Mutating a nanobody against an AMP-binding enzyme C-terminal domain

The binder covers a patch of the target made of a β-strand, the loops beside it and the flanking helices, where hydrophobic side chains lie among lysines and glutamates. The target is an AMP-binding enzyme C-terminal domain-containing protein from Pentapetalae, and the binder is a nanobody, numbered sequentially along its chain. All structures and outcomes here are computed predictions, untested by experiment.

Target sequence: MMMCGSEKEVESVLYWNPAVNEAAVVAKPDKFYGVTPCAFVCLKSAGLDCSVPSEDIMEFCKERLPHFLAPKTVVFTEALPKTSTVQKFVLREIAMSVG

Starting nanobody: QVQLVESGGGSVQAGGSLRLSCAASGNTSSIDYMGWFRQAPGKEREGVAALNVDDGSTYYADSVKGRFTVSLDNAKNTVYLQMNSLKPEDTALYYCAALVFGGDGEDGYDAYRMYWGQGTQVTVSA

Computed backbone of the complex, before any changes:
Amino acid sequence: MMMCGSEKEVESVLYWNPAVNEAAVVAKPDKFYGVTPCAFVCLKSAGLDCSVPSEDIMEFCKERLPHFLAPKTVVFTEALPKTSTVQKFVLREIAMSVG
Amino acid sequence: QVQLVESGGGSVQAGGSLRLSCAASGNTSSIDYMGWFRQAPGKEREGVAALNVDDGSTYYADSVKGRFTVSLDNAKNTVYLQMNSLKPEDTALYYCAALVFGGDGEDGYDAYRMYWGQGTQVTVSA
């Protein structure tokens, strides 16, 4: 199943979280699900304690999205390139390689 | 923590070459990927080249294929970007980036942290 529209749906949910400054979601290949969302997230507080914010962000997504749309990979970053087709292509290549 | 320090930027005429370096320090054993991004004034930051630290796989933006080469010196924890046949449109601030695995979540998701260098300026004159 195509994930293009689902990327925007997951991004929209992430932007409702008050801790999230910017987010970009790309499809990541997955052996069992075909593809899963991979979220690149820039937090409003650019702290180094990502374990605590990641659990809150992921639970937030699970509460508001169908189970298969909840991201299986999250990448925290201080800077997120502005989203465009070219920029998401590079993020997708990185997401395909992790894991 | 990972720290990244870029060097090798400068001014060169079109057709010239430059070699950028990015030295990684800190917990470098956790780095999964290293790569290069660039941002020209008034444009979006874009990916240029990346390298998988474990298997050495590389990939490049279409705009730089055949002209740029990314490589890794594991002994020095340093990634390089060899830039040949430079064009004025390659003018940008070049950033090194590293993707570090940060651990599993309770519900089976993977968490990563992306670290950035401060950037090194490349200017290509016509």

The nanobody meets this patch with its CDR loops and part of its framework. Every mutation is in the binder, and each candidate is compared with its parent, the best design so far.

The first candidate is Asp107Val. In CDR3, Asp107 forms a salt bridge with target Lys62, while also lying near the like charge of target Glu59. Under this mutation, predicted affinity for the target goes down. The candidate cannot be placed reliably on the target. Valine has no charge to offer the lysine, which suggests that the salt bridge is worth more than the repulsion costs.

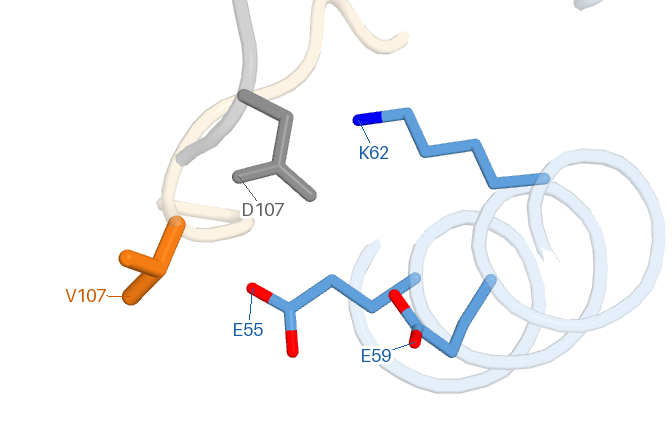
Asp107Val, overlaid on the parent's pose near target Glu55, Glu59 and Lys62, with the old side chain gray, the new one orange and target residues blue. Dashes in these pictures mark polar contacts in a single prediction; the description keeps to bonds found in a majority of the models.

Next is Tyr59Arg/Tyr112Ile/Met114Thr. Tyr59 in CDR2 rests against target Glu93. In CDR3, Tyr112 lies over target Thr73, Val75 and Val98, pairs its backbone with Val74 and Phe76, and hydrogen-bonds to the Gly99 backbone. Met114 continues the pairing at target Phe76 and touches Thr77. As long as these mutations are included, the binder is expected to underperform the parent by far. No dependable pose emerges. Shorter side chains may leave the target strand poorly covered, though the three effects cannot be separated.

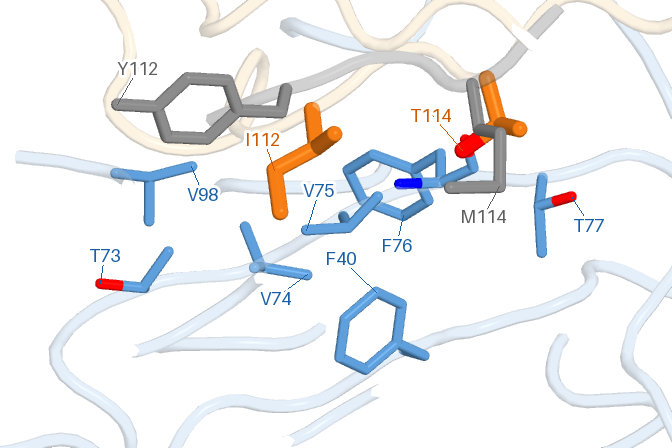
Tyr112Ile and Met114Thr, overlaid on the parent's pose along target Thr73 to Thr77 and Val98.

Leu99Pro changes a CDR3 leucine that contacts target Val75. In the event of this mutation, modelled affinity will probably decrease sharply. The binding mode becomes uncertain. Proline is shorter and restricts the backbone, which may not suit the loop as it sits in this parent.

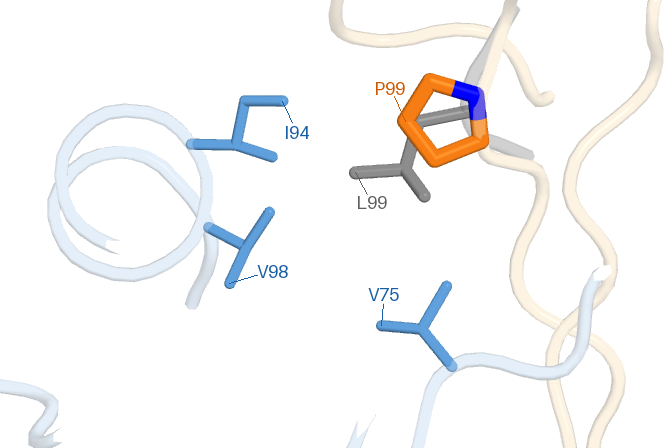
Leu99Pro, overlaid on the parent's pose beside target Val75, Ile94 and Val98.

Asp110Tyr/Tyr112Arg alters two residues that pair with the target backbone, Asp110 at target Lys72 and Val74, and Tyr112 at Val74 and Phe76. This variant is one to drop, with far weaker predicted binding. Its contacts cannot be assigned with confidence. Both new residues could still make backbone bonds, so the side chains are the likelier cause: an acid disappears near target Lys72, and a positive charge replaces the ring over the target's valines.

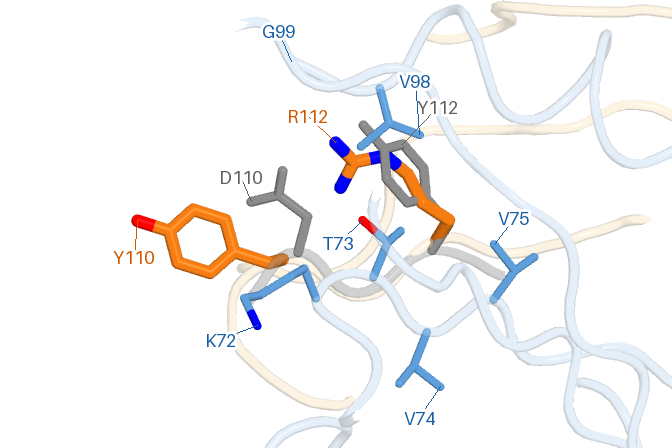
Asp110Tyr and Tyr112Arg with target Lys72 to Val75, Val98 and Gly99.

Tyr33Glu replaces the CDR1 ring that leans on target Ser97. Under this mutation, computed affinity falls steeply. The prediction settles on no trustworthy arrangement. The neighboring target residues Ile94 and Val98 are hydrophobic, so a carboxylate probably fits here much less well than an aromatic ring.

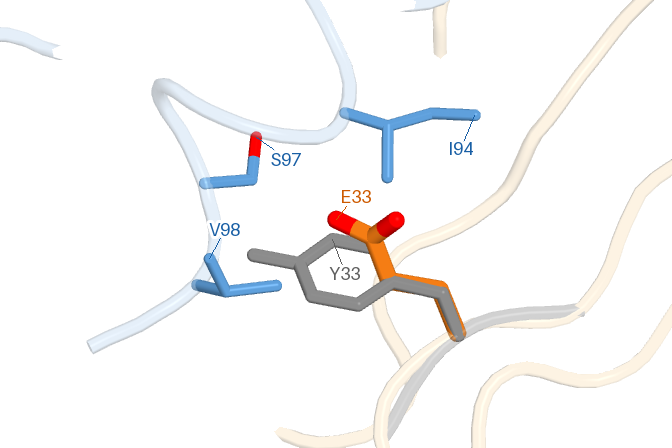
Tyr33Glu, overlaid on the parent's pose near target Ile94, Ser97 and Val98.

Tyr109Gln changes a CDR3 residue that nestles among target Ser54, Glu55, Met58, Lys72 and Val74, with hydrogen bonds to Ser54 and the Glu55 backbone. With glutamine included, the binder is predicted to underperform the parent. Its position on the target is unresolved. Glutamine can form hydrogen bonds, but it likely lacks the broad, flat surface needed to fill this site.

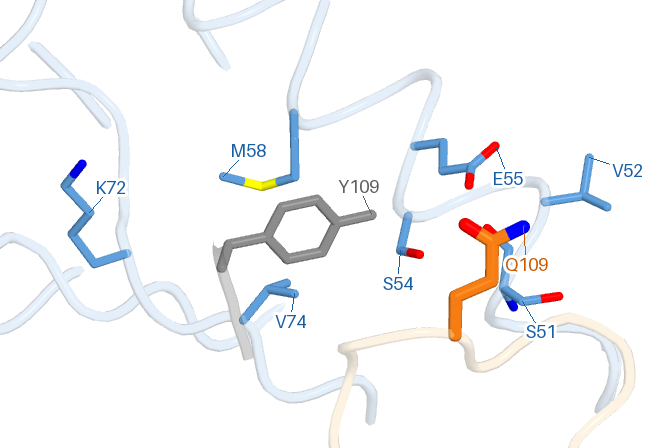
Tyr109Gln, overlaid on the parent's pose among target Ser54, Glu55, Met58, Lys72 and Val74.

Ala111Lys/Tyr112Val mutates adjacent CDR3 residues. Ala111 only grazes target Val74, while Tyr112 covers target Thr73, Val75 and Val98. In the event of both changes, predicted affinity will probably drop a long way. No reliable complex is obtained. A charge beside the hydrophobic strand and the loss of the ring are both plausible causes.

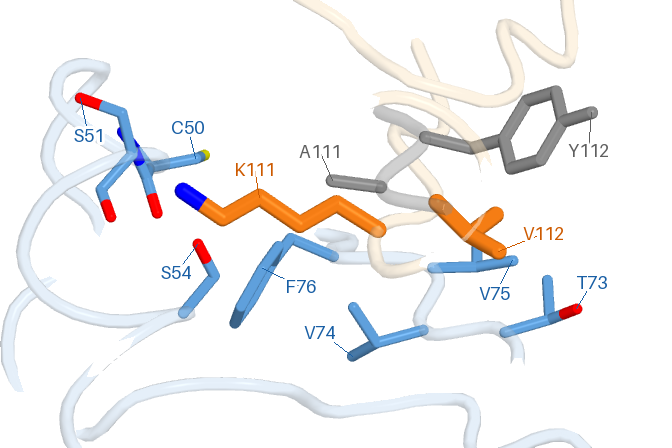
Ala111Lys and Tyr112Val, overlaid on the parent's pose near target Ser54 and Thr73 to Phe76.

Gly108Arg/Tyr112Arg puts arginines in place of a CDR3 glycine that brushes target Lys72 and the tyrosine on the target strand. The variant is a drop, computed to bind much worse. Its placement is again uncertain. Arg108 may repel the target lysine, but every candidate so far that replaces Tyr112 has fared badly, so that change could be enough.

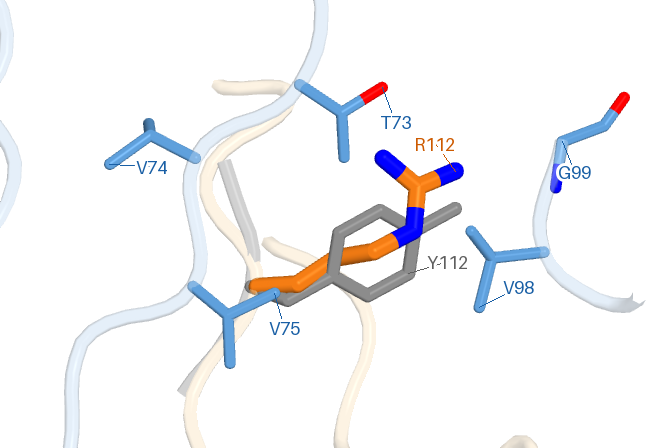
Tyr112Arg, overlaid on the parent's pose by target Thr73, Val74, Val75, Val98 and Gly99.

Tyr33Asp/Asp55Tyr/Glu106Tyr combines the position facing target Ser97 with CDR2 and CDR3 residues that have no lasting target contact in this parent. Under these mutations, predicted affinity goes down heavily. There is no credible pose to inspect. The acid at 33 is the natural suspect, given the result with glutamate, although it is not tested alone.

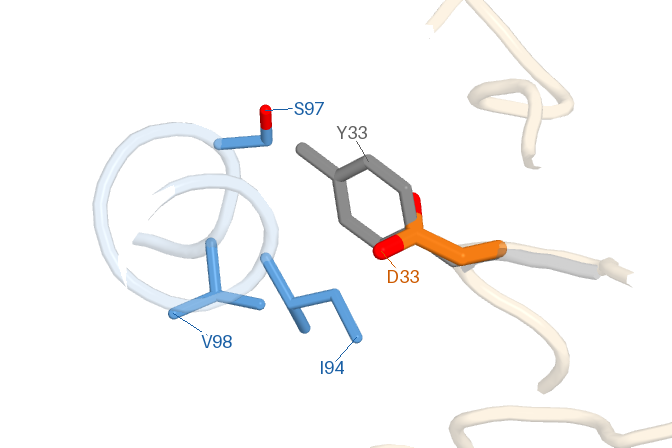
Tyr33Asp, overlaid on the parent's pose near target Ile94, Ser97 and Val98.

Tyr33Thr/Tyr112Met removes the rings that contact target Ser97 and target Thr73, Val75 and Val98. As long as this pair is included, the binder is expected to fall far short of the parent. The interface is too uncertain to read. Neither replacement is charged, which hints that avoiding charge is not enough and that ring shape matters at one or both sites.

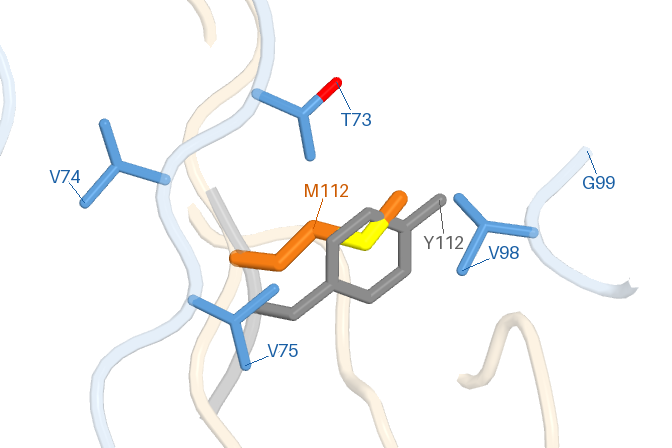
Tyr112Met with target Thr73, Val74, Val75, Val98 and Gly99.

Ala111His enlarges the small residue at the edge of target Val74. In the event of this mutation, modelled affinity will probably decrease greatly. The candidate finds no well-defined position. A rigid, polar imidazole may be hard to accommodate so close to the paired backbones.

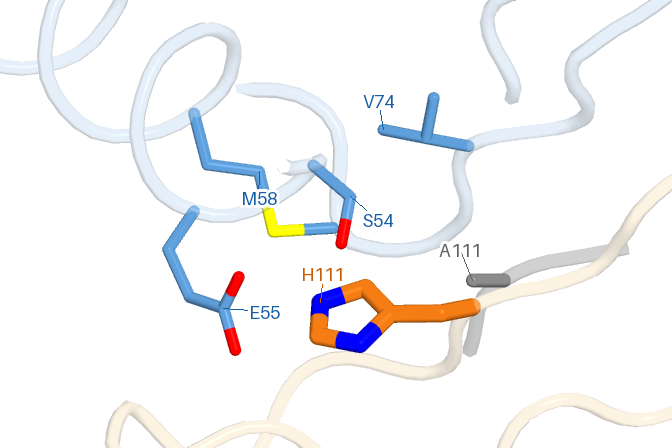
Ala111His with target Ser54, Glu55, Met58 and Val74.

Tyr33Phe/Ala111Ile/Arg113Leu changes the ring on target Ser97, the alanine near target Val74, and a CDR3 arginine that skims target Cys50 and Phe76. This variant is a keeper, predicted to bind better, and becomes the parent. Phe33 contacts target Ile94 as well as Ser97, Ile111 meets target Ser54 and Phe76, and Leu113 lies against target Leu48 and Phe76. Tyr109 loses its contact with target Val74. Added hydrophobic contact, especially around Phe76, is the likely benefit, but no single mutation can be credited.

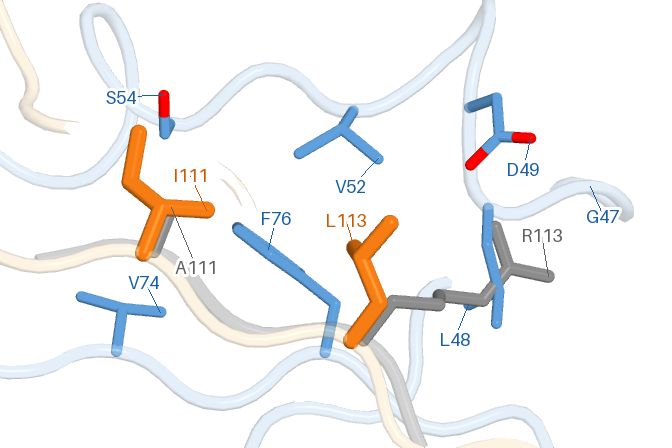
Ala111Ile and Arg113Leu with target Leu48, Ser54, Val74 and Phe76.

Glu106Gly removes a side chain that, in the new parent, sits against the like-charged target Glu55, with a backbone hydrogen bond between the two residues. Under this mutation, computed affinity holds steady, and the parent stays. Gly106 makes no persistent contact. The lost interactions and the relieved repulsion may roughly cancel.

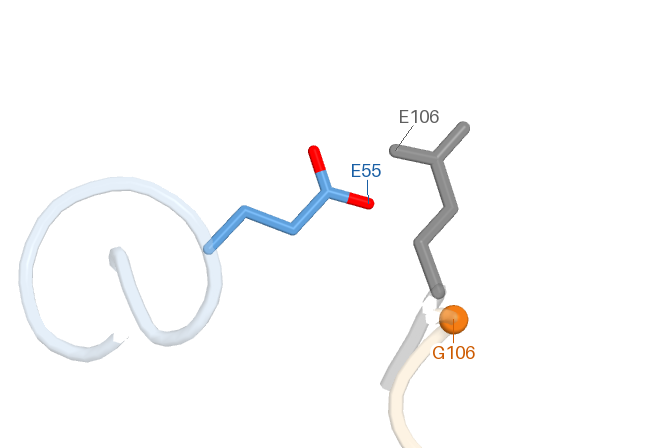
Glu106Gly beside target Glu55.

Phe33Tyr/Tyr109Gly/Tyr112His alters three rings: Phe33 on target Ile94 and Ser97, Tyr109 on target Met58 and Lys72, and Tyr112 on the target strand. With all three included, the binder is predicted to trail the parent badly. No convincing pose remains. Tyr33 was compatible with the starting interface, so the emptied site at 109 and the smaller, more polar ring at 112 are likelier causes.

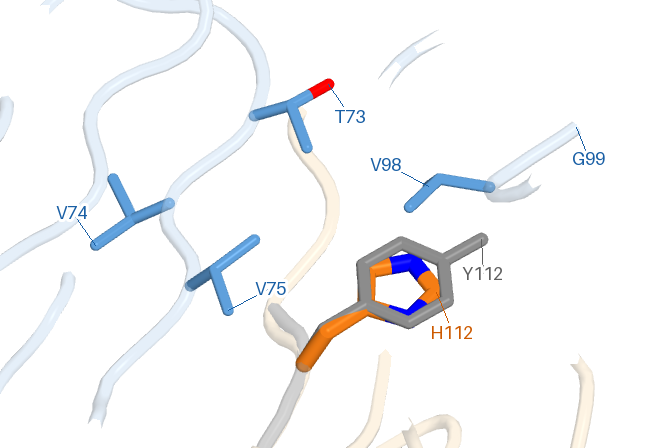
Tyr112His with target Thr73, Val74, Val75, Val98 and Gly99.

Asp104Lys reverses the charge of a CDR3 residue that has no steady contact with the target. In the event of this mutation, predicted affinity will probably increase, and the candidate becomes the parent. Lys104 also stays clear of the target, while Tyr109 regains target Val74. Direct contacts do not explain the gain. A lysine might help this acidic loop settle, or ease its approach to the target's glutamates.

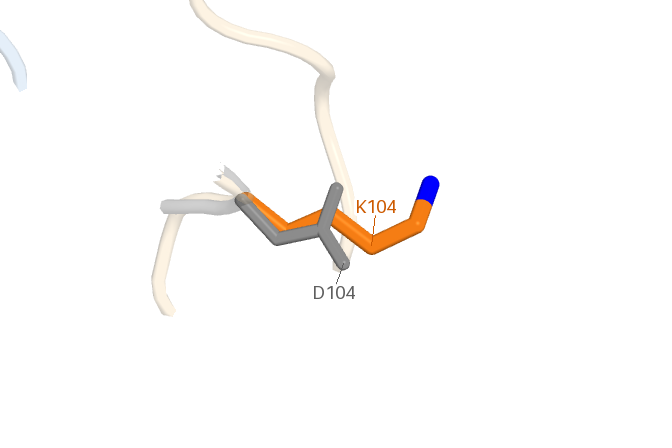
Asp104Lys, with no target residue close enough to be drawn.

Phe33Asp/Glu106Tyr/Ile111Ala changes the residues on target Ile94 and Ser97, on target Glu55, and on target Ser54, Val74 and Phe76, respectively. The variant is a drop, with much poorer modelled binding. Asp33 hydrogen-bonds to target Ser97 but gives up Ile94, Tyr106 keeps the Glu55 contact, and Ala111 only brushes target Cys50 and Val74. Leu99 and Leu113 pick up target Val75 and Leu48. These additions apparently cannot repay the hydrophobic contact lost at 33 and 111.

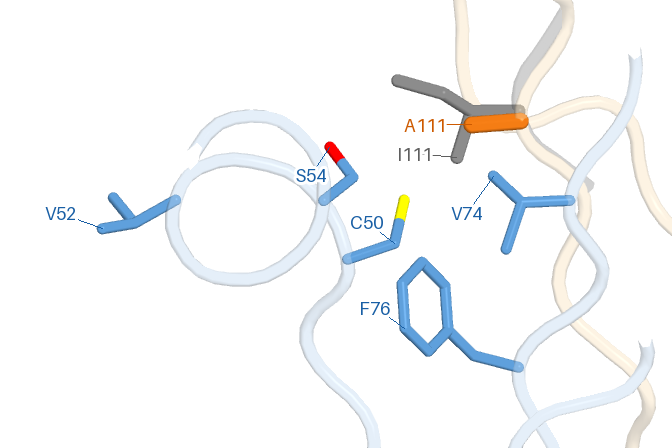
Ile111Ala with target Cys50, Val52, Ser54, Val74 and Phe76.

Tyr109Phe/Leu113Asp/Tyr115Gly involves three CDR3 residues. Tyr109 now hydrogen-bonds to side chains and backbone at target Ser54 and Glu55, Leu113 rests on target Phe76, and Tyr115 on target Leu48. Under these mutations, predicted affinity goes down. Phe109 keeps the ring contacts without the hydrogen bonds, Asp113 scarcely reaches Phe76, and Gly115 leaves the interface, although Leu99 gains target Val75. Both the missing hydroxyl and the thinner hydrophobic cover could contribute.

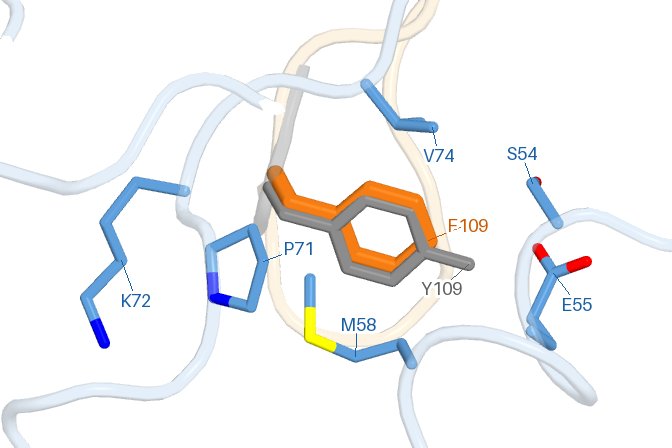
Tyr109Phe among target Ser54, Glu55, Met58, Pro71, Lys72 and Val74.

Tyr59Gly/Leu99Pro changes a tyrosine that now only skims target Glu93 and Ser97, and a leucine that now contacts target Val98. As long as both are included, the binder is expected to outbind the parent by a wide margin, and it becomes the new parent. Gly59 makes no contact, while Pro99 sits against target Ile94 and Val98. Phe33 gains target Glu93, and framework Arg45 forms a salt bridge with target Glu78 and touches Ala79. Asn52 loses its bond to the target Ser97 backbone, and Tyr115 leaves target Leu48.

Leu99Pro alone was strongly unfavorable in the starting design, so its effect seems to depend on context. Removing the bulky Tyr59 may let the binder settle differently against the helix, or the mutations already carried forward may make proline acceptable.

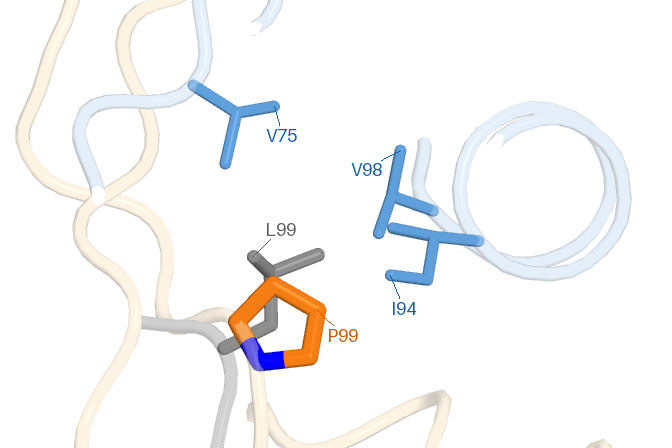
Leu99Pro with target Val75, Ile94 and Val98.

Ala50Val enlarges a CDR2 residue touching target Glu93. In the event of this mutation, computed affinity will probably stay put, so the parent is retained. Val50 adds target Val90, Asp32 reaches target Ser97, and Ser57 hydrogen-bonds to target Glu93. There seems to be room for valine, but the extra contacts bring no clear benefit.

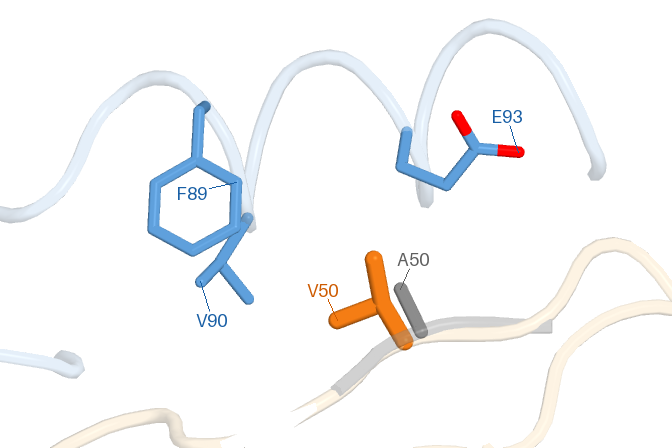
Ala50Val with target Phe89, Val90 and Glu93.

The best design overall carries Tyr33Phe/Tyr59Gly/Leu99Pro/Asp104Lys/Ala111Ile/Arg113Leu. It is predicted to bind far better than the start, with a confidently modelled interface.

Final nanobody: QVQLVESGGGSVQAGGSLRLSCAASGNTSSIDFMGWFRQAPGKEREGVAALNVDDGSTGYADSVKGRFTVSLDNAKNTVYLQMNSLKPEDTALYYCAAPVFGGKGEDGYDIYLMYWGQGTQVTVSA

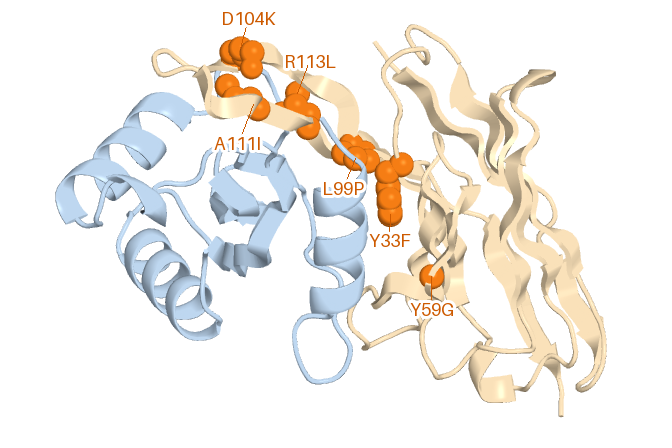
The final complex, with the target pale blue, the binder pale orange and side chains that differ from the start as orange spheres.

The predictions favor a binder whose CDR3 pairs its backbone with target Lys72, Val74 and Phe76 through positions 110, 112 and 114. Around that pairing, they favor tyrosine at 112 over target Val75 and Val98, tyrosine at 109 between target Ser54, Glu55 and Met58, and an acid at 107 facing target Lys62. Aliphatic side chains at 111 and 113 suit target Phe76, and an aromatic ring at 33 suits target Ile94 and Ser97, though the three changes adopted there were only tested together. Framework Phe37, Arg45 and Trp116 extend the interface to target Pro81, Glu78 and Thr77. Lysine is preferred to aspartate at 104, and proline at 99 is favored only alongside Gly59 in the improved background.

The predictions argue against acids at 33, histidine at 111, and giving up the ring at 109 or the charge at 107. Every candidate replacing Tyr112 also fares much worse, although each carries other mutations. Positions 50 and 106 tolerate the single changes tried, with no predicted gain.